# Nanobody design against a Burkholderiales cupin domain protein

Target sequence: MTPEYKIQFEQMEWVEVGDGMRFKRFQQDELQLRLVEWDKAMVHPNWCLKGHIGYMVEGEVEIDIAGKVFNYKKGDVFVLPDGEAHKHRPKVLTEKAQFFAVEKVS

Starting nanobody, numbered sequentially: QVQLVESGGGLVQPGGSLRLSCVASGFTLSGDFVNWFRQAPGKEREFVAGVDMELGDKYYADSVKGRFTVSRDDAKNTVYLQMNSLKPEDTGVYYCKRIRLGTKDALWGQGTQVTVSS

Computed backbone of the complex, before any changes:
Amino acid sequence: MTPEYKIQFEQMEWVEVGDGMRFKRFQQDELQLRLVEWDKAMVHPNWCLKGHIGYMVEGEVEIDIAGKVFNYKKGDVFVLPDGEAHKHRPKVLTEKAQFFAVEKVS
Amino acid sequence: QVQLVESGGGLVQPGGSLRLSCVASGFTLSGDFVNWFRQAPGKEREFVAGVDMELGDKYYADSVKGRFTVSRDDAKNTVYLQMNSLKPEDTGVYYCKRIRLGTKDALWGQGTQVTVSS
Repeated sequence: MTPEYKIQFEQMEWVEVGDGMRFKRFQQDELQLRLVEWDKAMVHPNWCLKGHIGYMVEGEVEIDIAGKVFNYKKGDVFVLPDGEAHKHRPKVLTEKAQFFAVEKVS
Repeated sequence: QVQLVESGGGLVQPGGSLRLSCVASGFTLSGDFVNWFRQAPGKEREFVAGVDMELGDKYYADSVKGRFTVSRDDAKNTVYLQMNSLKPEDTGVYYCKRIRLGTKDALWGQGTQVTVSS
């Protein structure tokens, strides 16, 4: 399969999933690329065990990682491996926060 | 012509169950996101549940977690919403919406009425 070298999120519809979250998603092979937007209505979700590598595009969030809290703002990168040892929960600190993420799909 | 058609709505007592169907015609649902939304009279349309038809990931609004289950039958080109333990607050018109992954191509169904009352 010929890969896509240029992905245009502006040519995609938002997938609304409620609870202050929406995203745009593109999958190529074993990876997915997401542009994710949270607003302040997003409440603390259950712990997430799925790994993410993400870049903060806008806004500011806290991420509780297995009991230790880290702050992320525009320009910061979060690196979260798969698994219980790296379980995490976000909290949005600004009216909106947006990040780009790369994730394994398998 | 492409379309989504919802069915399975009706009048049911609190605590009852219904199963909604969203059937696609003129295209195959693979490669799509399929979401259920609902709209009560005088209120904005709200997200209920959804499924990524490629990855199988499922999403639920907090208000319906544990009570509603989304499922699919690819042979029938259909997505279902099983609604259990129904409450009066679940009353509204239920719509399915599909978004073709990686595009601006979005399609809404016409909706099916669900009424929960004694």

All structures and binding effects here were computed rather than measured, and may be mistaken.

## 1. F33M/D52N/G102T

In the starting binder, the first baseline, Phe33 lay against target Val15, Phe23 and Arg25. Binder Asp52 formed a salt bridge with Arg25, and Gly102 grazed target Gln11, Met12 and Arg25. The variant was predicted to perform far worse than the baseline. No reliable pose emerged. Losing the Asp52 charge may have mattered, but the mutations could not be judged separately.

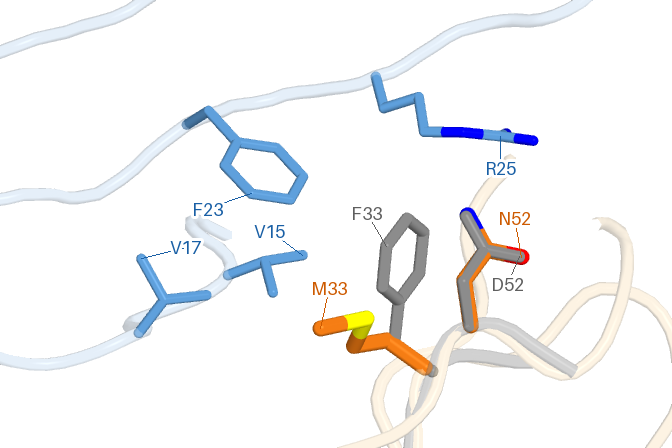
F33M and D52N overlaid on the baseline pose near Val15, Phe23 and Arg25, with old side chains gray, new ones orange and target residues blue. Dashes in these pictures mark polar contacts in a single prediction; a bond that most other predictions lack is treated as absent in the text.

## 2. D52R/T103I

Binder Asp52 paired with target Arg25, while Thr103 made a backbone-to-backbone hydrogen bond with target Glu13. In short, the prediction was much worse. The model found no dependable complex, possibly because the new arginine repelled Arg25, though T103I may have contributed.

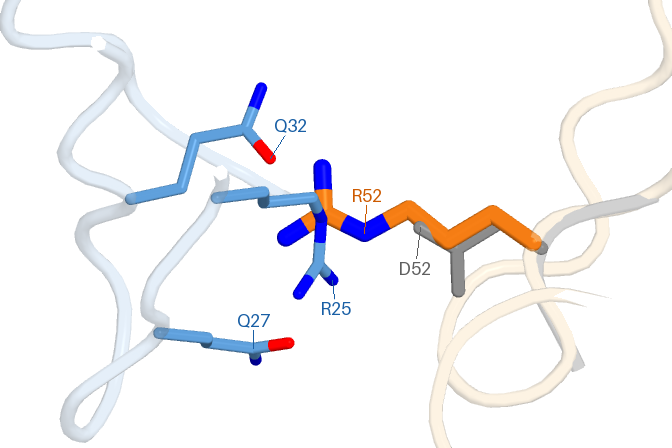
D52R overlaid on the baseline pose near target Arg25, Gln27 and Gln32.

## 3. F33V

Binder Phe33, in CDR1, covered target Val15, Phe23 and Arg25. The computed outcome was no real change in binding, and the baseline stayed. Valine reached only Val15, while binder Asp62 settled against target Asp19. A smaller hydrophobic side chain apparently sufficed here.

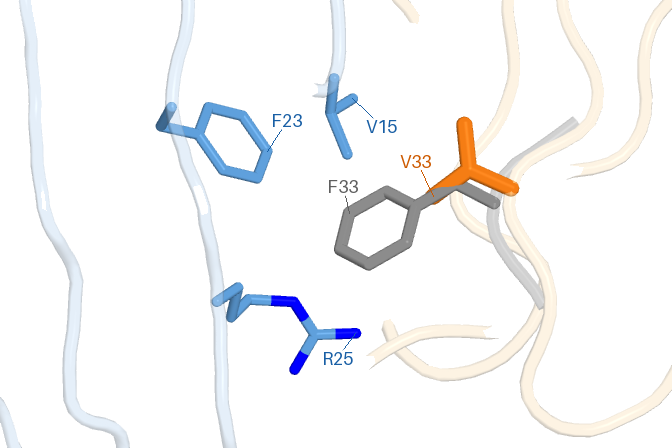
F33V with target Val15, Phe23 and Arg25.

## 4. I99V

Binder Ile99, in CDR3, rested on target Glu13 and Val15. Predicted binding improved, and I99V entered the baseline. Valine kept the same partners, so the contacts did not explain the gain. The shorter side chain may have fitted more easily against the target strand.

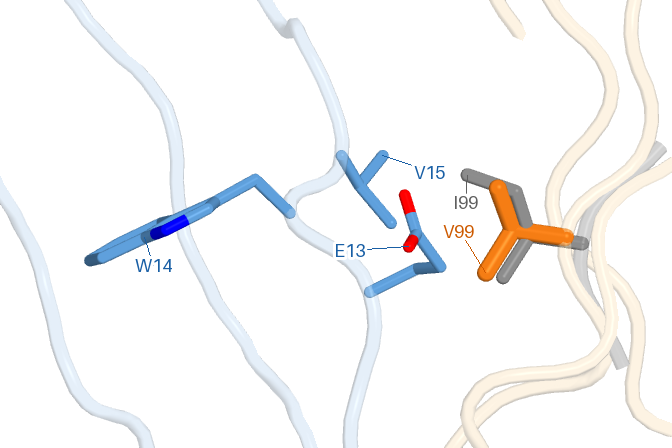
I99V with target Glu13, Trp14 and Val15.

## 5. E54H/L55V

In the binder's CDR2, Glu54 formed a salt bridge with target Arg25, and Leu55 leaned on target Arg25 and Val105. Affinity was expected to fall sharply with these mutations. No credible pose remained. Histidine may have partnered arginine poorly, or valine may have been too short to cover it.

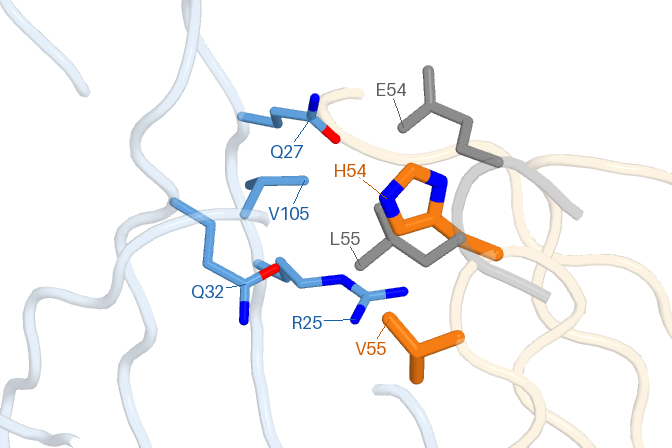
E54H and L55V with target Arg25, Gln27, Gln32 and Val105.

## 6. L101W

Binder Leu101, in CDR3, touched target Arg25. On assessment, the modelled variant underperformed the baseline and was dropped. Yet tryptophan spread across target Val15, Phe23 and Arg25. Binder Tyr59 also picked up contact with Phe23, and binder Lys97 formed a salt bridge with target Glu13. These added contacts left the loss unexplained.

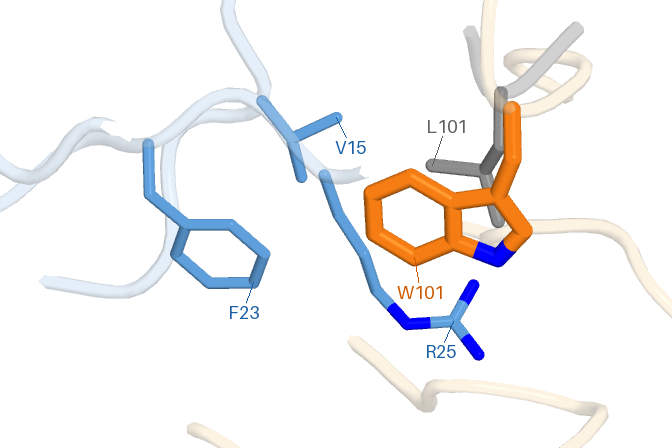
L101W with target Val15, Phe23 and Arg25.

## 7. N35G/E54Q/L101W

Binder Asn35 hydrogen-bonded to the backbone of target Glu16, while binder Glu54 paired with target Arg25 and Leu101 lay against it. The variant was predicted to perform far better and became the baseline.

Gly35 made no lasting contact, and Gln54 held Arg25 through a neutral hydrogen bond. Trp101 again covered target Val15, Phe23 and Arg25, with binder Tyr59 meeting Phe23. An indole ring suits such a patch, since it can bury hydrophobic surface and stack with arginine. Because L101W alone had lost ground, the gain evidently required N35G, E54Q or both. Removing the Asn35 side chain may have let the surfaces settle around the larger ring.

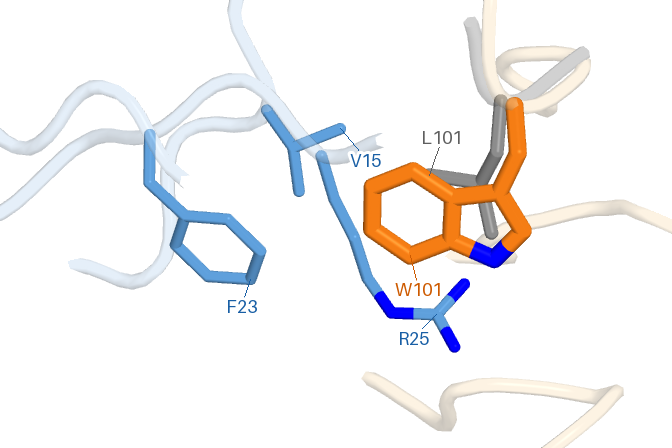
L101W in the triple variant, with target Val15, Phe23 and Arg25.

## 8. W101P

Binder Trp101 spanned target Val15, Phe23 and Arg25. Summed up briefly, the predicted result was far worse. The variant had no trustworthy pose. Proline removed the broad aromatic surface and restricted the backbone, either of which could have unsettled CDR3.

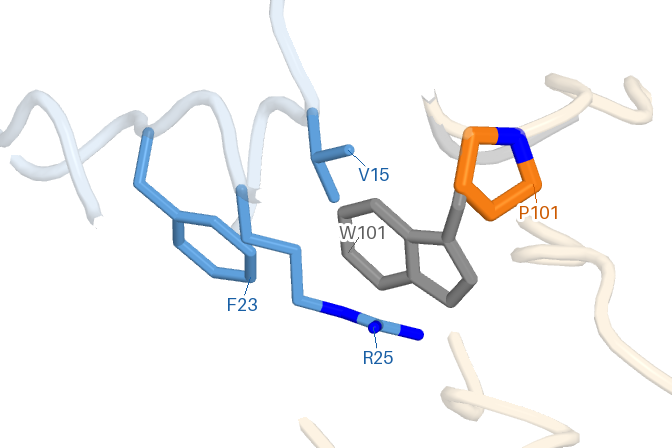
W101P with target Val15, Phe23 and Arg25.

## 9. T103S

Binder Thr103 bonded through its backbone to that of target Glu13. The computed outcome was a loss of binding, so threonine stayed. Serine preserved the hydrogen bond, leaving no clear cause in the contacts. Threonine's branched side chain may have better supported the extended shape used in backbone pairing.

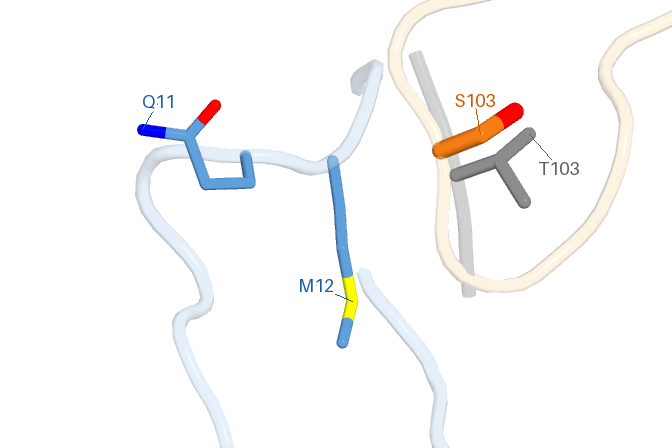
T103S with target Gln11 and Met12.

## 10. L55W/G102W/K104Y

Binder Leu55 touched target Arg25 and Val105, and Gly102 skimmed target Gln11, Met12 and Arg25. Binder Lys104 hydrogen-bonded to the backbone of target Glu10 and Gln11 and lay along Gln11 and Met12. Predicted binding worsened greatly. No convincing complex formed. The bulky rings probably crowded the interface, although none could be blamed individually.

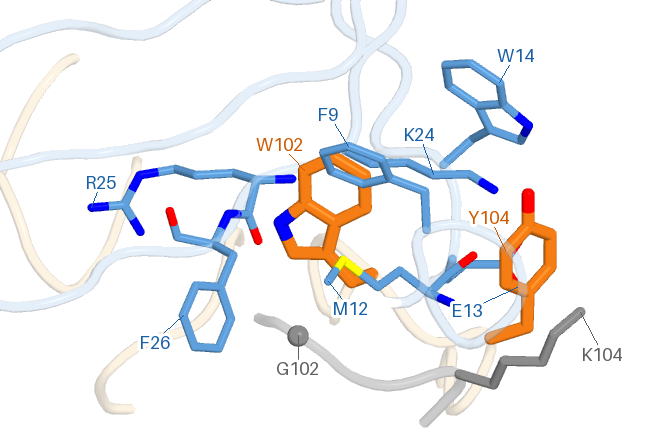
G102W and K104Y overlaid on the baseline pose near target Met12, Glu13, Trp14, Arg25 and Phe26.

## 11. D52K/W101K

Binder Asp52 and Trp101 both engaged target Arg25, with Trp101 also covering target Val15 and Phe23. The mutations were expected to reduce affinity steeply. The model could not place the binder with confidence. Both lysines brought positive charge toward Arg25, probably an unfavorable exchange for a salt bridge and aromatic packing.

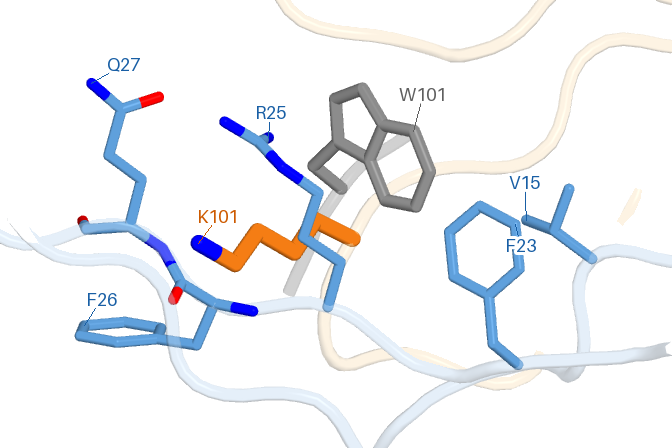
W101K overlaid on the baseline pose near target Val15, Phe23 and Arg25.

## 12. G102F

Binder Gly102 had only glancing contact with target Gln11, Met12 and Arg25. As modelled, the variant fell far short of the baseline. It lacked a reliable pose, suggesting that the site had no room for a ring or needed glycine's backbone freedom.

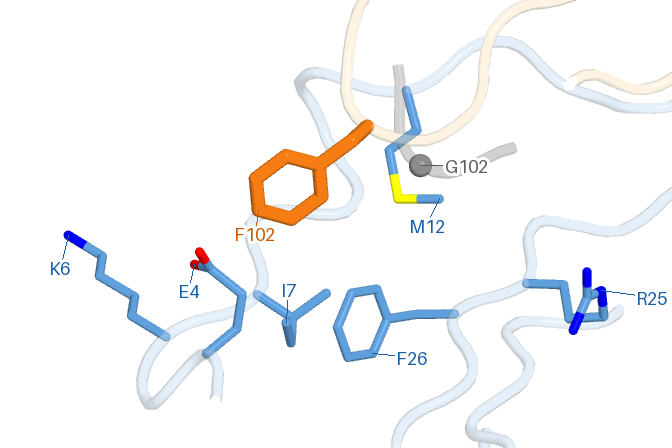
G102F with target Ile7, Met12, Arg25 and Phe26.

## 13. Q54Y

Binder Gln54 hydrogen-bonded to target Arg25. Against the target, the variant was predicted to do far worse than the baseline. Tyrosine instead hydrogen-bonded to target Gln27 and rested against it, while binder Lys97 gained a salt bridge with target Glu13. These apparently did not replace the link to Arg25, which the flexible glutamate and glutamine had both supplied.

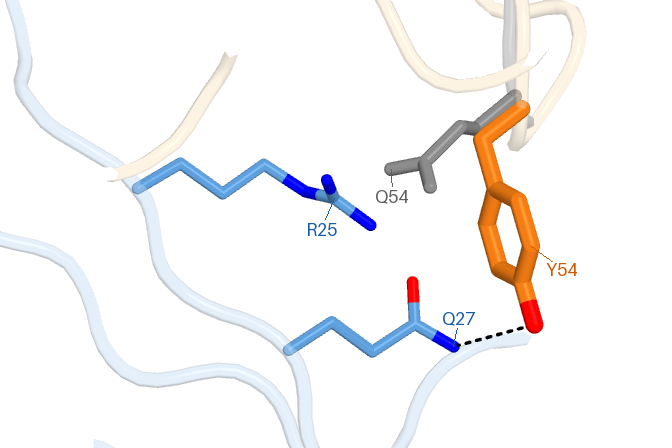
Q54Y with target Arg25 and Gln27.

## 14. D52K

Binder Asp52 formed a salt bridge with target Arg25. The short verdict from the model was much worse. No dependable pose survived this single mutation. Together with the earlier variants carrying asparagine, arginine or lysine here, this suggested that Arg25 needed a negative partner at position 52.

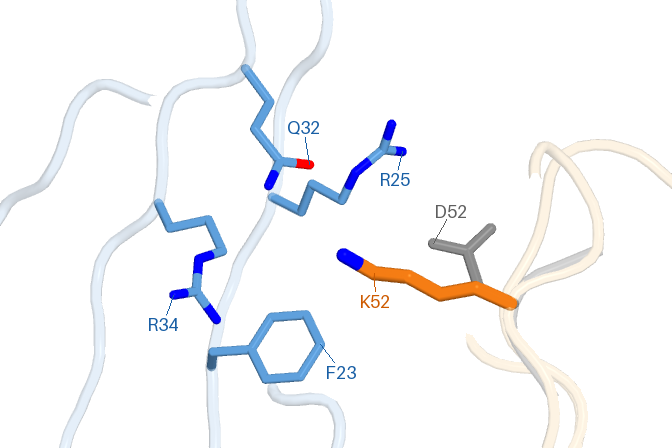
D52K overlaid on the baseline pose near target Phe23, Arg25, Gln32 and Arg34.

## 15. Y59R

Binder Tyr59, in CDR2, sat against target Val17 and Phe23. The predicted outcome was a large loss of binding. No credible complex was found, probably because a charged, flexible side chain was a poor substitute for a ring on this hydrophobic patch.

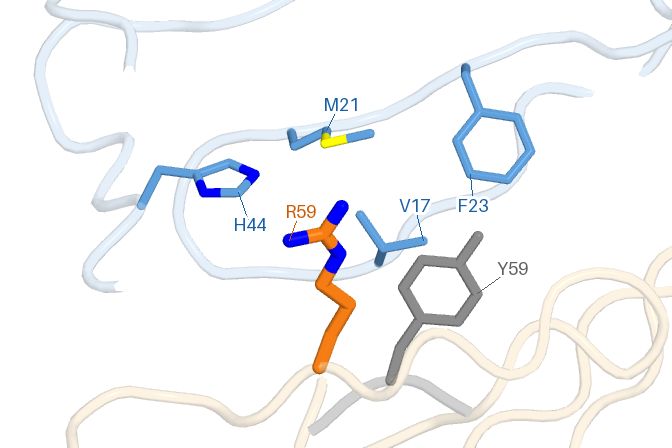
Y59R with target Val17, Met21, Phe23 and His44.

## 16. G102S

Binder Gly102 brushed target Gln11, Met12 and Arg25. Computed binding worsened severely. Even serine left no reliable pose, like every other replacement tried here. The light contact probably concealed a tight space or a backbone turn that favored glycine.

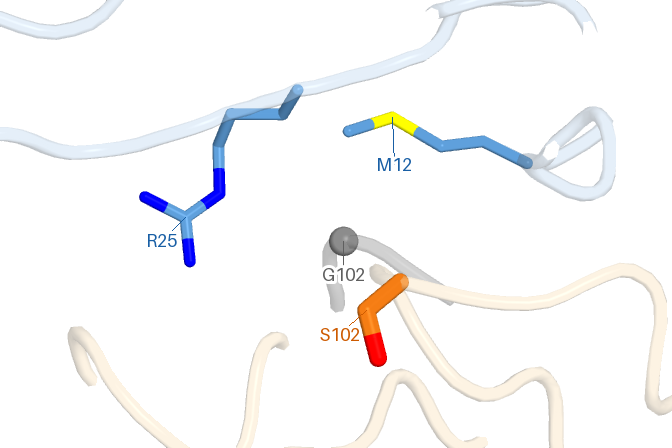
G102S with target Met12 and Arg25.

## 17. D32S/L55I

Binder Asp32 had no persistent target contact, and Leu55 lay against target Arg25 and Val105. Affinity was expected to increase, and both mutations were kept. Ser32 still made no lasting contact and Ile55 retained the same partners, so the cause was unclear. Isoleucine may have fitted more snugly, or removing a negative charge may have helped near an acidic stretch of the target.

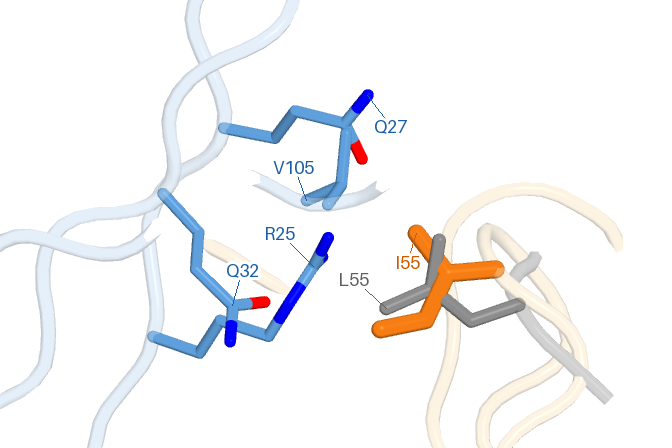
L55I with target Arg25, Gln27, Gln32 and Val105.

## What the predictions favored

The best design carried D32S/N35G/E54Q/L55I/I99V/L101W. It had a confidently modelled interface and was predicted to bind far better than the starting nanobody.

Final sequence: QVQLVESGGGLVQPGGSLRLSCVASGFTLSGSFVGWFRQAPGKEREFVAGVDMQIGDKYYADSVKGRFTVSRDDAKNTVYLQMNSLKPEDTGVYYCKRVRWGTKDALWGQGTQVTVSS

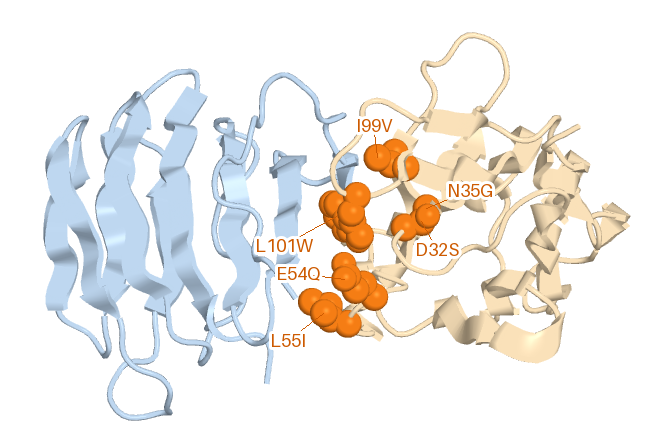
The final complex, with the target pale blue, the binder pale orange and side chains that differ from the start as orange spheres.

The predictions favored surrounding target Arg25 with a negative charge at binder position 52, a flexible hydrogen-bond partner at 54 and an aliphatic side chain such as isoleucine at 55. The target's Val15, Val17 and Phe23 patch suited hydrophobic cover from binder Phe33, Tyr59, Val99 and Trp101. Position 33 also tolerated valine in the starting design, while Trp101 featured in a gain only alongside N35G/E54Q.

Binder Thr103 and Lys104 paired with the backbone of target Glu13 and Gln11, with threonine preferred over serine and glycine favored just before it. Framework Phe47 lay along target Glu16 to Gly18 and Asp62 contacted target Asp19, though neither binder position was varied.

The predictions argued against positive charge at binder positions 52 and 59, tyrosine at 54, proline at 101 and any side chain tried at 102.